# Covering the Helix and Strand Face of ParE1 with a Nanobody

## The surface being covered

The binder sits on a mixed patch of the target: one side is helical, with acidic, basic and greasy side chains close together, and the other is a strand and its neighboring loops, small and partly polar. The target is the toxin ParE1 from Caulobacter, the toxic half of a toxin–antitoxin pair. The binder is a nanobody, numbered sequentially along the chain shown.

Target sequence: MKPYRLSRRAKADLDDIWTYSEQRWGVEQAADYARELQATIEMIAEHPGMGQPDENLRAGYRRCASGSHVVFYRVGVRVEIIRVLHQSMNARAHLG

Starting binder sequence: EVQLVESGGGLVQAGGSLRLSCVASGIILEKHMMAWYRQPPGNERDWVATINRGNTFYADSVKGRFTVSRDNAKNTLYLQMNSLEPEDTATYYCWDKRNKIWGQGTLVTVSS

Predicted structure:
């Protein structure tokens, strides 16, 4: 059993981040950034309390910063990664 | 070869402070997700704090009392521990997430 689940949208978010980062800064920088995001997601799965509650956004949601992005997740039977959005994005607009 | 060496542990009275150090070699510490864990006597290793670039995270039990930081010029990770309590007694380990390498640990004993 995997320690966490990625939503369909979260998978797409990660793919988009890779594509943008590779195009903008090259493969080495993109890989380094992706490893940091992955490490953050893994730590969230091991320690779900690491992020902050975000009840105002949606009941049961939590957020955890990683570089210029924010990982949005909830804790159920296992951790579910809902979205990975750039810190400048309107989370309410992109979760709705 | 990657090595992590902790120091700064010792005996301290409740309410006291200690600063732990973890000197890294074989890596550029700044680029790695680093963490502190602790193992109380006879118990499992518990997560304490994480630093990943400019982001820091803490277990609820230490939040507001402990601060993780690093000095990139010295390639050293720190854990500043304030307002120590007897339940903070443990061997403290630094952890390099990327290489999955532990240090040897440094013992902190907090007396009441």
């Amino acid at each position: 059993m995997k320690p966490y689940r990625l939503s369909r949208r979260a998978k797409a978010d990660l793919d988009d981040i890779w594509t943008y980062s590779e195009q903008r800064w090259g493969v080495e920088q993109a890989a380094d950034y992706a490893r940091e995001l992955q490490a953050t997601i893994e730590m969230i799965a091991e320690h779900p309390g690491m992020g902050q509650p975000d009840e105002n956004l949606r009941a049961g949601y939590r957020r955890c910063a990683s570089g210029s992005h924010v990982v949005f997740y909830r804790v159920g039977v296992r951790v579910e990664i809902i979205r990975v959005l750039h810190q400048s994005m309107n989370a309410r607009a992109h979760l709705g | 070869e990657v090595q992590l060496v902790e120091s700064g542990g010792g005996l301290v009275q409740a309410g006291g402070s200690l600063r732990l150090s973890c000197v890294a070699s074989g890596i550029i510490l700044e680029k790695h997700m680093m963490a502190w864990y602790r193992q109380p006597p006879g118990n499992e290793r518990d997560w304490v704090a994480t630093i990943n670039r400019g982001n820091t995270f803490y277990a609820d039990s230490v939040k507001g009392r402990f601060t993780v930081s690093r000095d990139n010029a010295k390639n050293t990770l720190y854990l500043q521990m304030n307002s120590l309590e007897p339940e903070d007694t443990a061997t403290y380990y630094c952890w390099d997430k990327r290489n999955k390498i532990w240090g040897q640990g440094t013992l902190v004993t907090v007396s009441s």

In the starting model, the binder's Met33 (CDR1) rests on the target's Ala39, Thr40 and Met43. From CDR2, Asn52 and Arg53 face the helix at Thr40 and Glu36, while Asn55 and Phe57 cover the strand around Cys64 and Ala65. From CDR3, Lys97 pairs with Glu42 and Arg98 lies beside Arg35. The framework residues Tyr37 and Trp47 reach His47, and Trp47 also covers Met43 and Met50.

The structures and the binding outcomes here are all computed estimates drawn from predicted interfaces; nothing has been measured. Each mutant is compared with the current lead and replaces it only if its predicted binding is better.

## CDR1 and CDR2 across helix and strand

The first mutant carries methionine 33 to tryptophan, at the CDR1 position that touches Ala39, Thr40 and Met43 on the target helix. Note on this substitution: predicted binding goes down sharply, and the starting design remains the lead. Trp33 has no reliable placement in the model, perhaps because its rigid bulk fits poorly where a slimmer, flexible side chain sat.

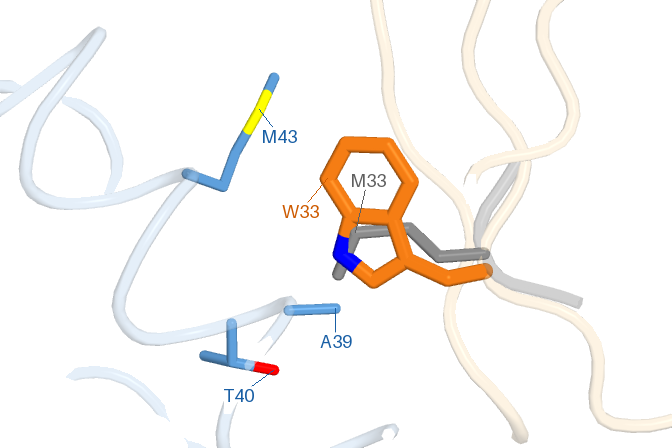
Methionine 33 to tryptophan, with the old side chain gray, the new one orange and the target's Ala39, Thr40 and Met43 blue. Only one of the repeated predictions is pictured each time, with dashes for its possible hydrogen bonds; the description keeps to bonds found in a majority of the models.

Next comes asparagine 55 to tyrosine, in CDR2. Asn55 touches the target's Ala65 and hydrogen-bonds to the backbone of Gly67. For this variant, binding to the target probably improves, and it becomes the current lead. Tyr55 keeps both interactions and adds contact with Ser66 and Gly67, so the likely gain is a larger aromatic surface that still offers a polar group.

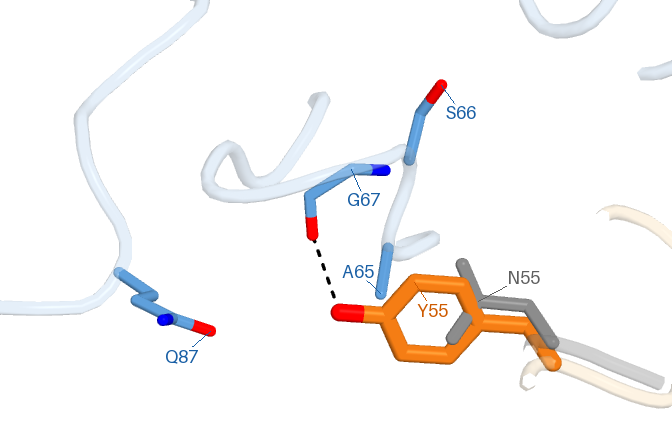
Asparagine 55 to tyrosine, beside the target's Ala65, Ser66, Gly67 and Gln87.

The following mutant pairs tyrosine 55 to arginine with arginine 98 to alanine. Tyr55 holds the strand as just described; Arg98, in CDR3, lies against the target's Arg35 despite the like charge. Together the substitutions appear to impair predicted binding severely, and the lead stands. Arg55 keeps Ala65 and the Gly67 hydrogen bond but loses the rest, Ala98 has no steady contact, and the binder's Arg53 gains a salt bridge to Asp32. Lost contact surface may matter, but the two effects cannot be separated.

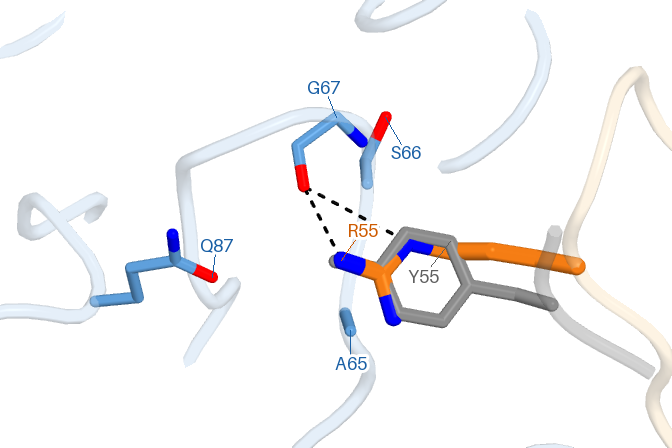
Tyrosine 55 to arginine, beside the target's Ala65, Ser66, Gly67 and Gln87.

Tyrosine 55 to isoleucine tests the same CDR2 position alone, against Tyr55's contacts with Ala65, Ser66 and Gly67. Modeling suggests that, upon this substitution, the binder loses affinity for the target, so Tyr55 stays. Ile55 touches only Ala65; it is greasy but cannot replace the side-chain hydrogen bond, a plausible reason for the drop.

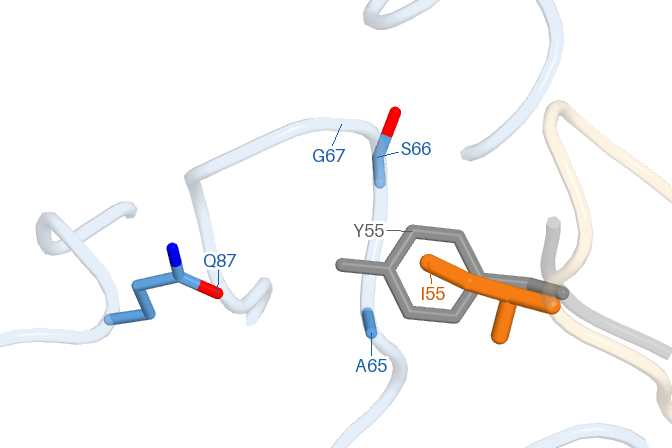
Tyrosine 55 to isoleucine, beside the target's Ala65, Ser66, Gly67 and Gln87.

Asparagine 52 to histidine changes a CDR2 residue that lies against the target's Glu36 and hydrogen-bonds to Thr40. Note on this substitution: predicted binding goes down sharply, and the lead is unchanged. His52 has no dependable position, so contacts cannot explain the result; the larger ring may simply fit less well than compact asparagine.

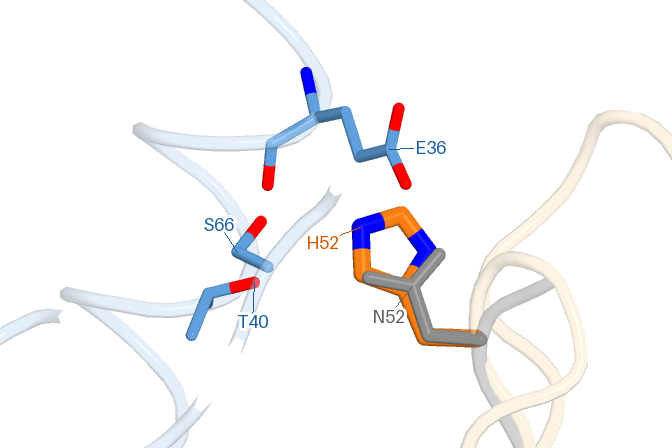
Asparagine 52 to histidine, laid onto the earlier design's pose near the target's Glu36, Thr40 and Ser66.

## CDR2 on the strand, CDR3 on the helix

Another double mutant combines tyrosine 55 to asparagine with lysine 97 to tyrosine. Tyr55 covers the strand; Lys97, in CDR3, touches Ala39, Glu42 and Met43 on the target and forms a salt bridge with Glu42. For this variant, binding to the target probably deteriorates greatly, and the lead holds. Asn55 makes only faint contact with the strand and Tyr97 reaches just Met43, while the binder's Thr50 and Phe57 both gain contact with Met43. Thinner strand coverage is a likely contributor, though the shares remain unknown.

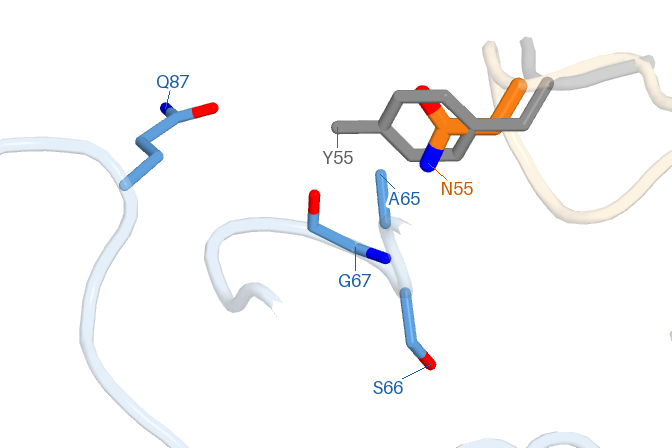
Tyrosine 55 to asparagine, beside the target's Ala65, Ser66, Gly67 and Gln87.

Lysine 97 to leucine acts alone on the CDR3 residue paired with Glu42. It appears to impair predicted binding to the target badly, and Lys97 is kept. Leu97 has no trustworthy placement; a purely greasy side chain is probably a poor neighbor for the acidic Glu42.

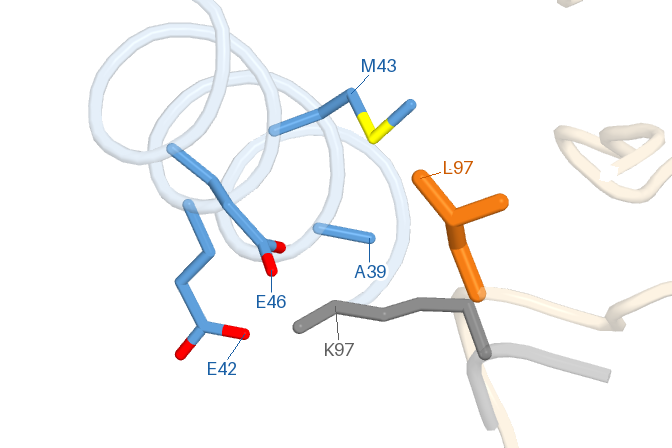
Lysine 97 to leucine, near the target's Ala39, Glu42, Met43 and Glu46.

Phenylalanine 57 to threonine moves to the CDR2 ring that covers the target's Met50 and Cys64. Modeling suggests that, upon this substitution, the binder loses much of its affinity for the target, and the lead stays put. Thr57 is not placed with confidence, and it is probably too small and too polar to cover this greasy spot.

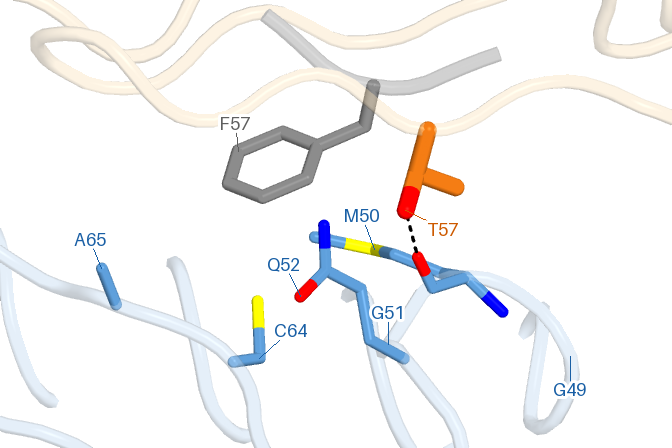
Phenylalanine 57 to threonine, near the target's Met50, Cys64 and Ala65 and the loop from Gly49 to Gln52.

Phenylalanine 57 to glutamine asks whether a longer polar chain can cover the same Met50 and Cys64. Note on this substitution: predicted binding goes down sharply, leaving the lead as it was. Gln57 also lacks a reliable placement, and its polar end likely suits this greasy surface poorly.

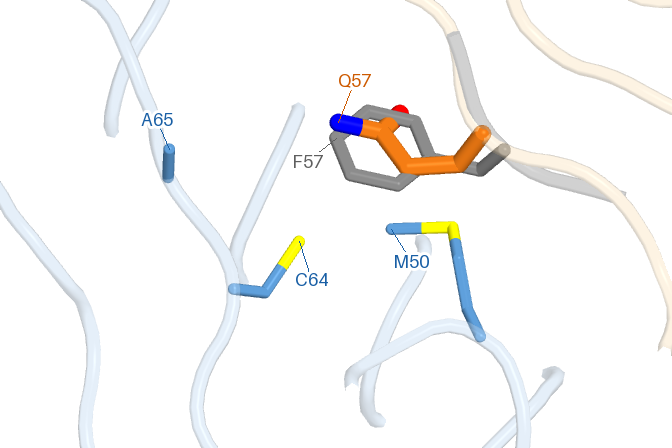
Phenylalanine 57 to glutamine, near the target's Met50, Cys64 and Ala65.

Lysine 97 to threonine returns to the CDR3 residue that contacts Ala39, Glu42 and Met43 and bridges to Glu42. For this variant, binding to the target probably persists about unchanged, so the lead is not replaced. Thr97 keeps only Met43, while the binder's Met33 gains Met50. The salt bridge therefore seems dispensable in the model when a small polar residue takes its place.

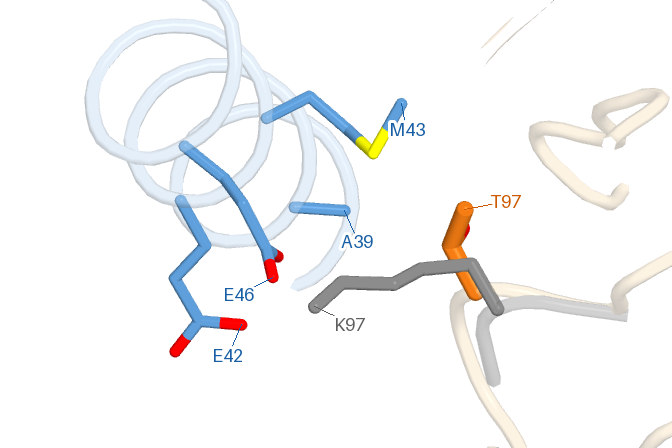
Lysine 97 to threonine, near the target's Ala39, Glu42, Met43 and Glu46.

Arginine 98 to asparagine alters the CDR3 residue lying against the like-charged Arg35 of the target. It appears to impair predicted binding to the target, and Arg98 remains. Asn98 makes no steady contact, so removing the charge clash does not pay by itself; the shorter side chain probably gives up too much reach.

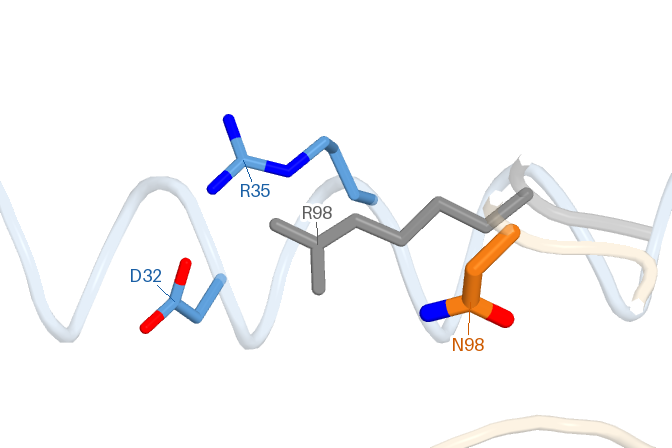
Arginine 98 to asparagine, near the target's Asp32 and Arg35.

Phenylalanine 57 to isoleucine and arginine 98 to tyrosine come together, touching the Met50 and Cys64 site and the Arg35 site at once. Modeling suggests that, upon this pair of substitutions, the binder loses much of its affinity for the target, and the lead persists. Neither new side chain is placed reliably, so the contacts cannot say which one matters.

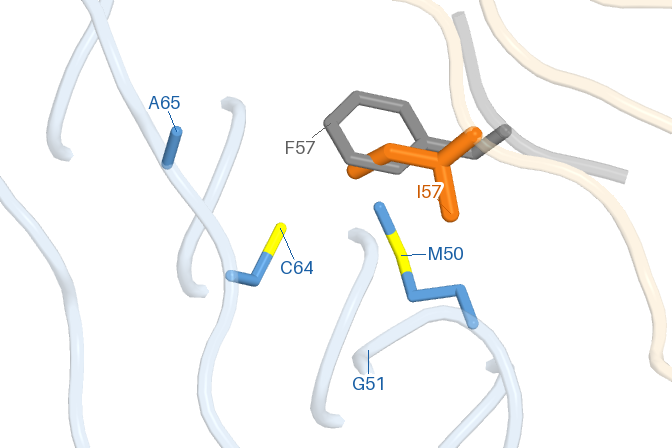
Phenylalanine 57 to isoleucine, near the target's Met50, Gly51, Cys64 and Ala65.

## CDR3 beside Glu42 and Arg35

Threonine 50 to alanine is joined by lysine 97 to glutamate. Thr50, in CDR2, only grazes the target's Met43 and Met50; Lys97 bridges to Glu42. Note on this pair: predicted binding goes up, and the double mutant becomes the current lead. Glu97 keeps Ala39 and Met43 but now sits near the like-charged Glu42, while Ala50 grazes Met43. Elsewhere the binder's Trp47 gains Met43 and its Lys100 forms a salt bridge with Glu42, which may offset the repulsion. Neither substitution can claim the gain alone.

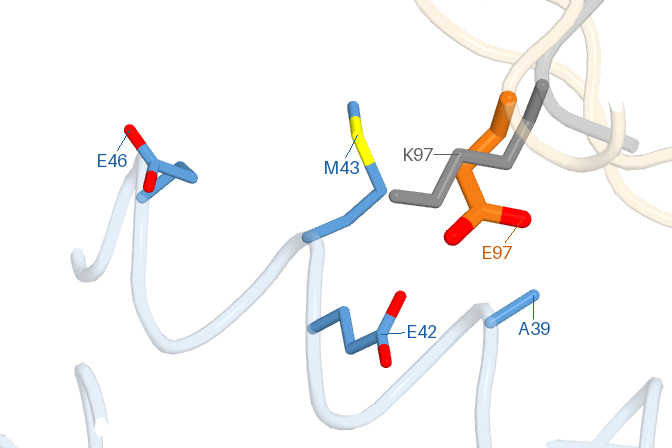
Lysine 97 to glutamate, near the target's Ala39, Glu42, Met43 and Glu46.

Phenylalanine 57 to histidine keeps a ring over Met50 and Cys64 but makes it more polar. For this variant, binding to the target probably deteriorates greatly, and Phe57 is retained. His57 touches Met50 but not Cys64, and the neighboring Tyr55 loses Ser66. A ring alone seems insufficient; greasiness probably counts too.

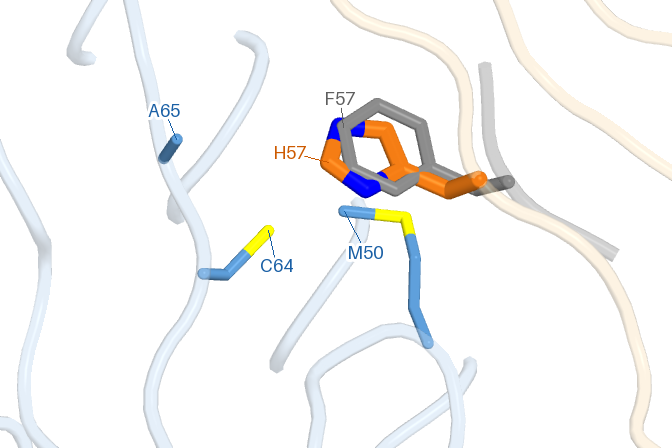
Phenylalanine 57 to histidine, near the target's Met50, Cys64 and Ala65.

Arginine 98 to glutamine replaces the charged CDR3 side chain beside the target's Arg35. It appears to improve predicted binding to the target, and becomes the current lead. Gln98 still touches Arg35 and adds Ala39, probably because it sheds the like charge while keeping useful length. The binder's Asn52 also trades its Thr40 hydrogen bond for ones to Glu36 and the Gly67 backbone, and Arg53 keeps its salt bridge to Glu36 with less surface contact.

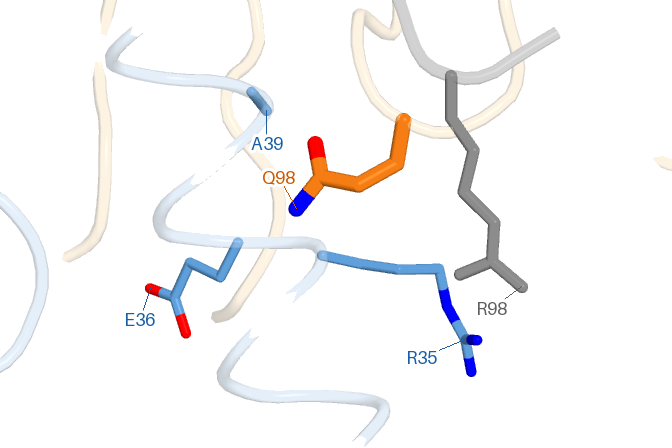
Arginine 98 to glutamine, near the target's Arg35, Glu36 and Ala39.

Glutamate 97 to aspartate is paired with glutamine 98 to arginine, altering the contacts with Ala39 and Met43 and with Arg35 and Ala39. Modeling suggests that, upon these substitutions, the binder loses much of its affinity for the target, so Glu97 and Gln98 stay. Asp97 reaches only Met43, and Arg98 restores the like charge near Arg35. Trp47 loses Met43, and Asn52 reverts to Thr40. The renewed repulsion is a plausible factor, but the pair is not resolved.

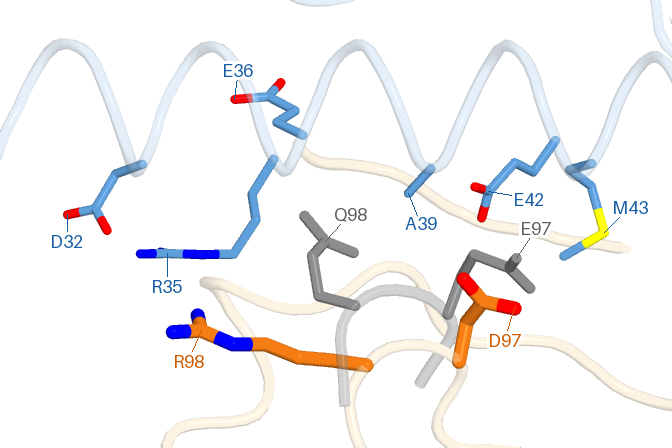
Glutamate 97 to aspartate and glutamine 98 to arginine, near the target's Asp32, Arg35, Glu36, Ala39, Glu42 and Met43.

## CDR2 and CDR3 around the rim

Arginine 53 to serine accompanies phenylalanine 57 to glutamine. Arg53 bridges to the target's Glu36 and touches Gly67; Phe57 covers Met50 and Cys64. Note on this pair: predicted binding goes down, and the lead is kept. Ser53 hydrogen-bonds to Glu36 and the Gly67 backbone, and the binder's Lys31 gains a salt bridge to Asp32, yet Gln57 keeps only Met50 and Trp47 loses Met43. Reduced greasy contact may outweigh the new polar links, though the two substitutions remain entangled.

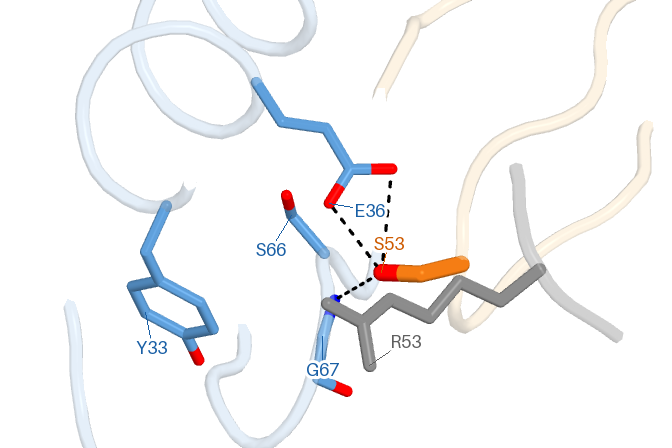
Arginine 53 to serine, near the target's Tyr33, Glu36, Ser66 and Gly67.

Tyrosine 55 to aspartate is combined with glutamate 97 to tyrosine. In the current lead Tyr55 covers Ala65, Ser66 and Gly67 and hydrogen-bonds to Gln87 and the Gly67 backbone; Glu97 touches Ala39 and Met43. For this variant, binding to the target probably deteriorates greatly, and the lead stands. Asp55 keeps Ala65 and the Gly67 hydrogen bond only. Tyr97 gains contact and a hydrogen bond with Glu42, but Gln98 loses Arg35. The smaller strand contact likely hurts, without excluding a cost at 97.

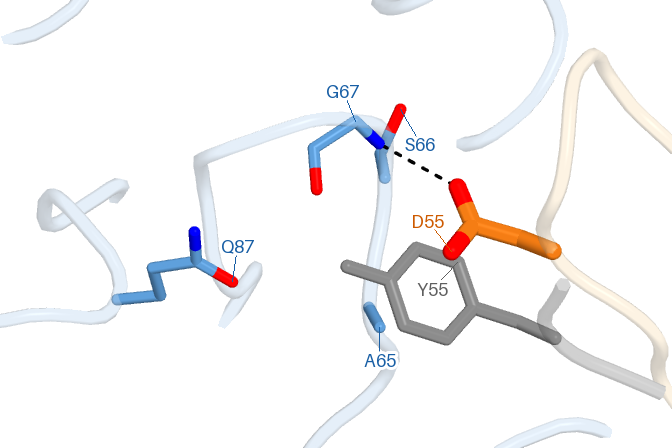
Tyrosine 55 to aspartate, beside the target's Ala65, Ser66, Gly67 and Gln87.

## The assembled interface

The best predicted design carries tyrosine 55, alanine 50, glutamate 97 and glutamine 98, and its predicted binding is far better than that of the starting design.

Final binder sequence: EVQLVESGGGLVQAGGSLRLSCVASGIILEKHMMAWYRQPPGNERDWVAAINRGYTFYADSVKGRFTVSRDNAKNTLYLQMNSLEPEDTATYYCWDEQNKIWGQGTLVTVSS

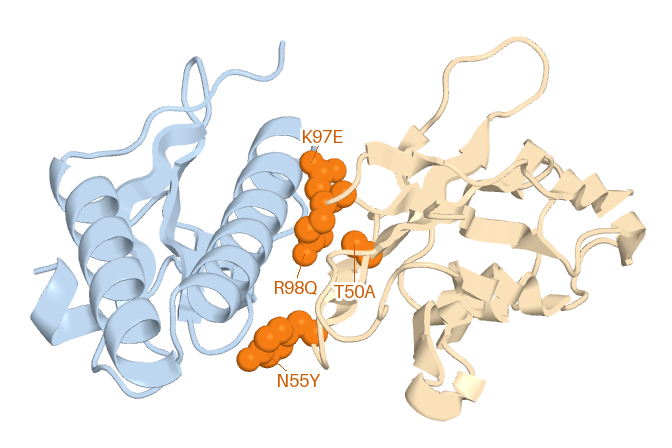
The whole final complex, with the target pale blue, the binder pale orange and the side chains that differ from the start shown as orange spheres.

## What this surface wants from a binder

The predictions favor a large aromatic residue with a polar group at binder position 55, covering Ala65, Ser66 and Gly67. Asparagine and isoleucine are each weaker there on their own; arginine and aspartate also fare badly, but only alongside other changes. Position 57 favors phenylalanine over Met50 and Cys64: threonine, glutamine and histidine all cost heavily alone, while isoleucine is tested only in a pair.

On the helix, the predictions favor keeping methionine at 33 and asparagine at 52, though each has faced just one replacement. Arg53 forms a salt bridge with Glu36, but its own worth is unproven. Position 98 favors an uncharged side chain long enough to reach Arg35: glutamine helps, while asparagine falls short. Position 97 is more tolerant, accepting threonine without loss and glutamate when paired with alanine 50, but leucine is best avoided. A salt bridge to Glu42 can come from Lys100 instead.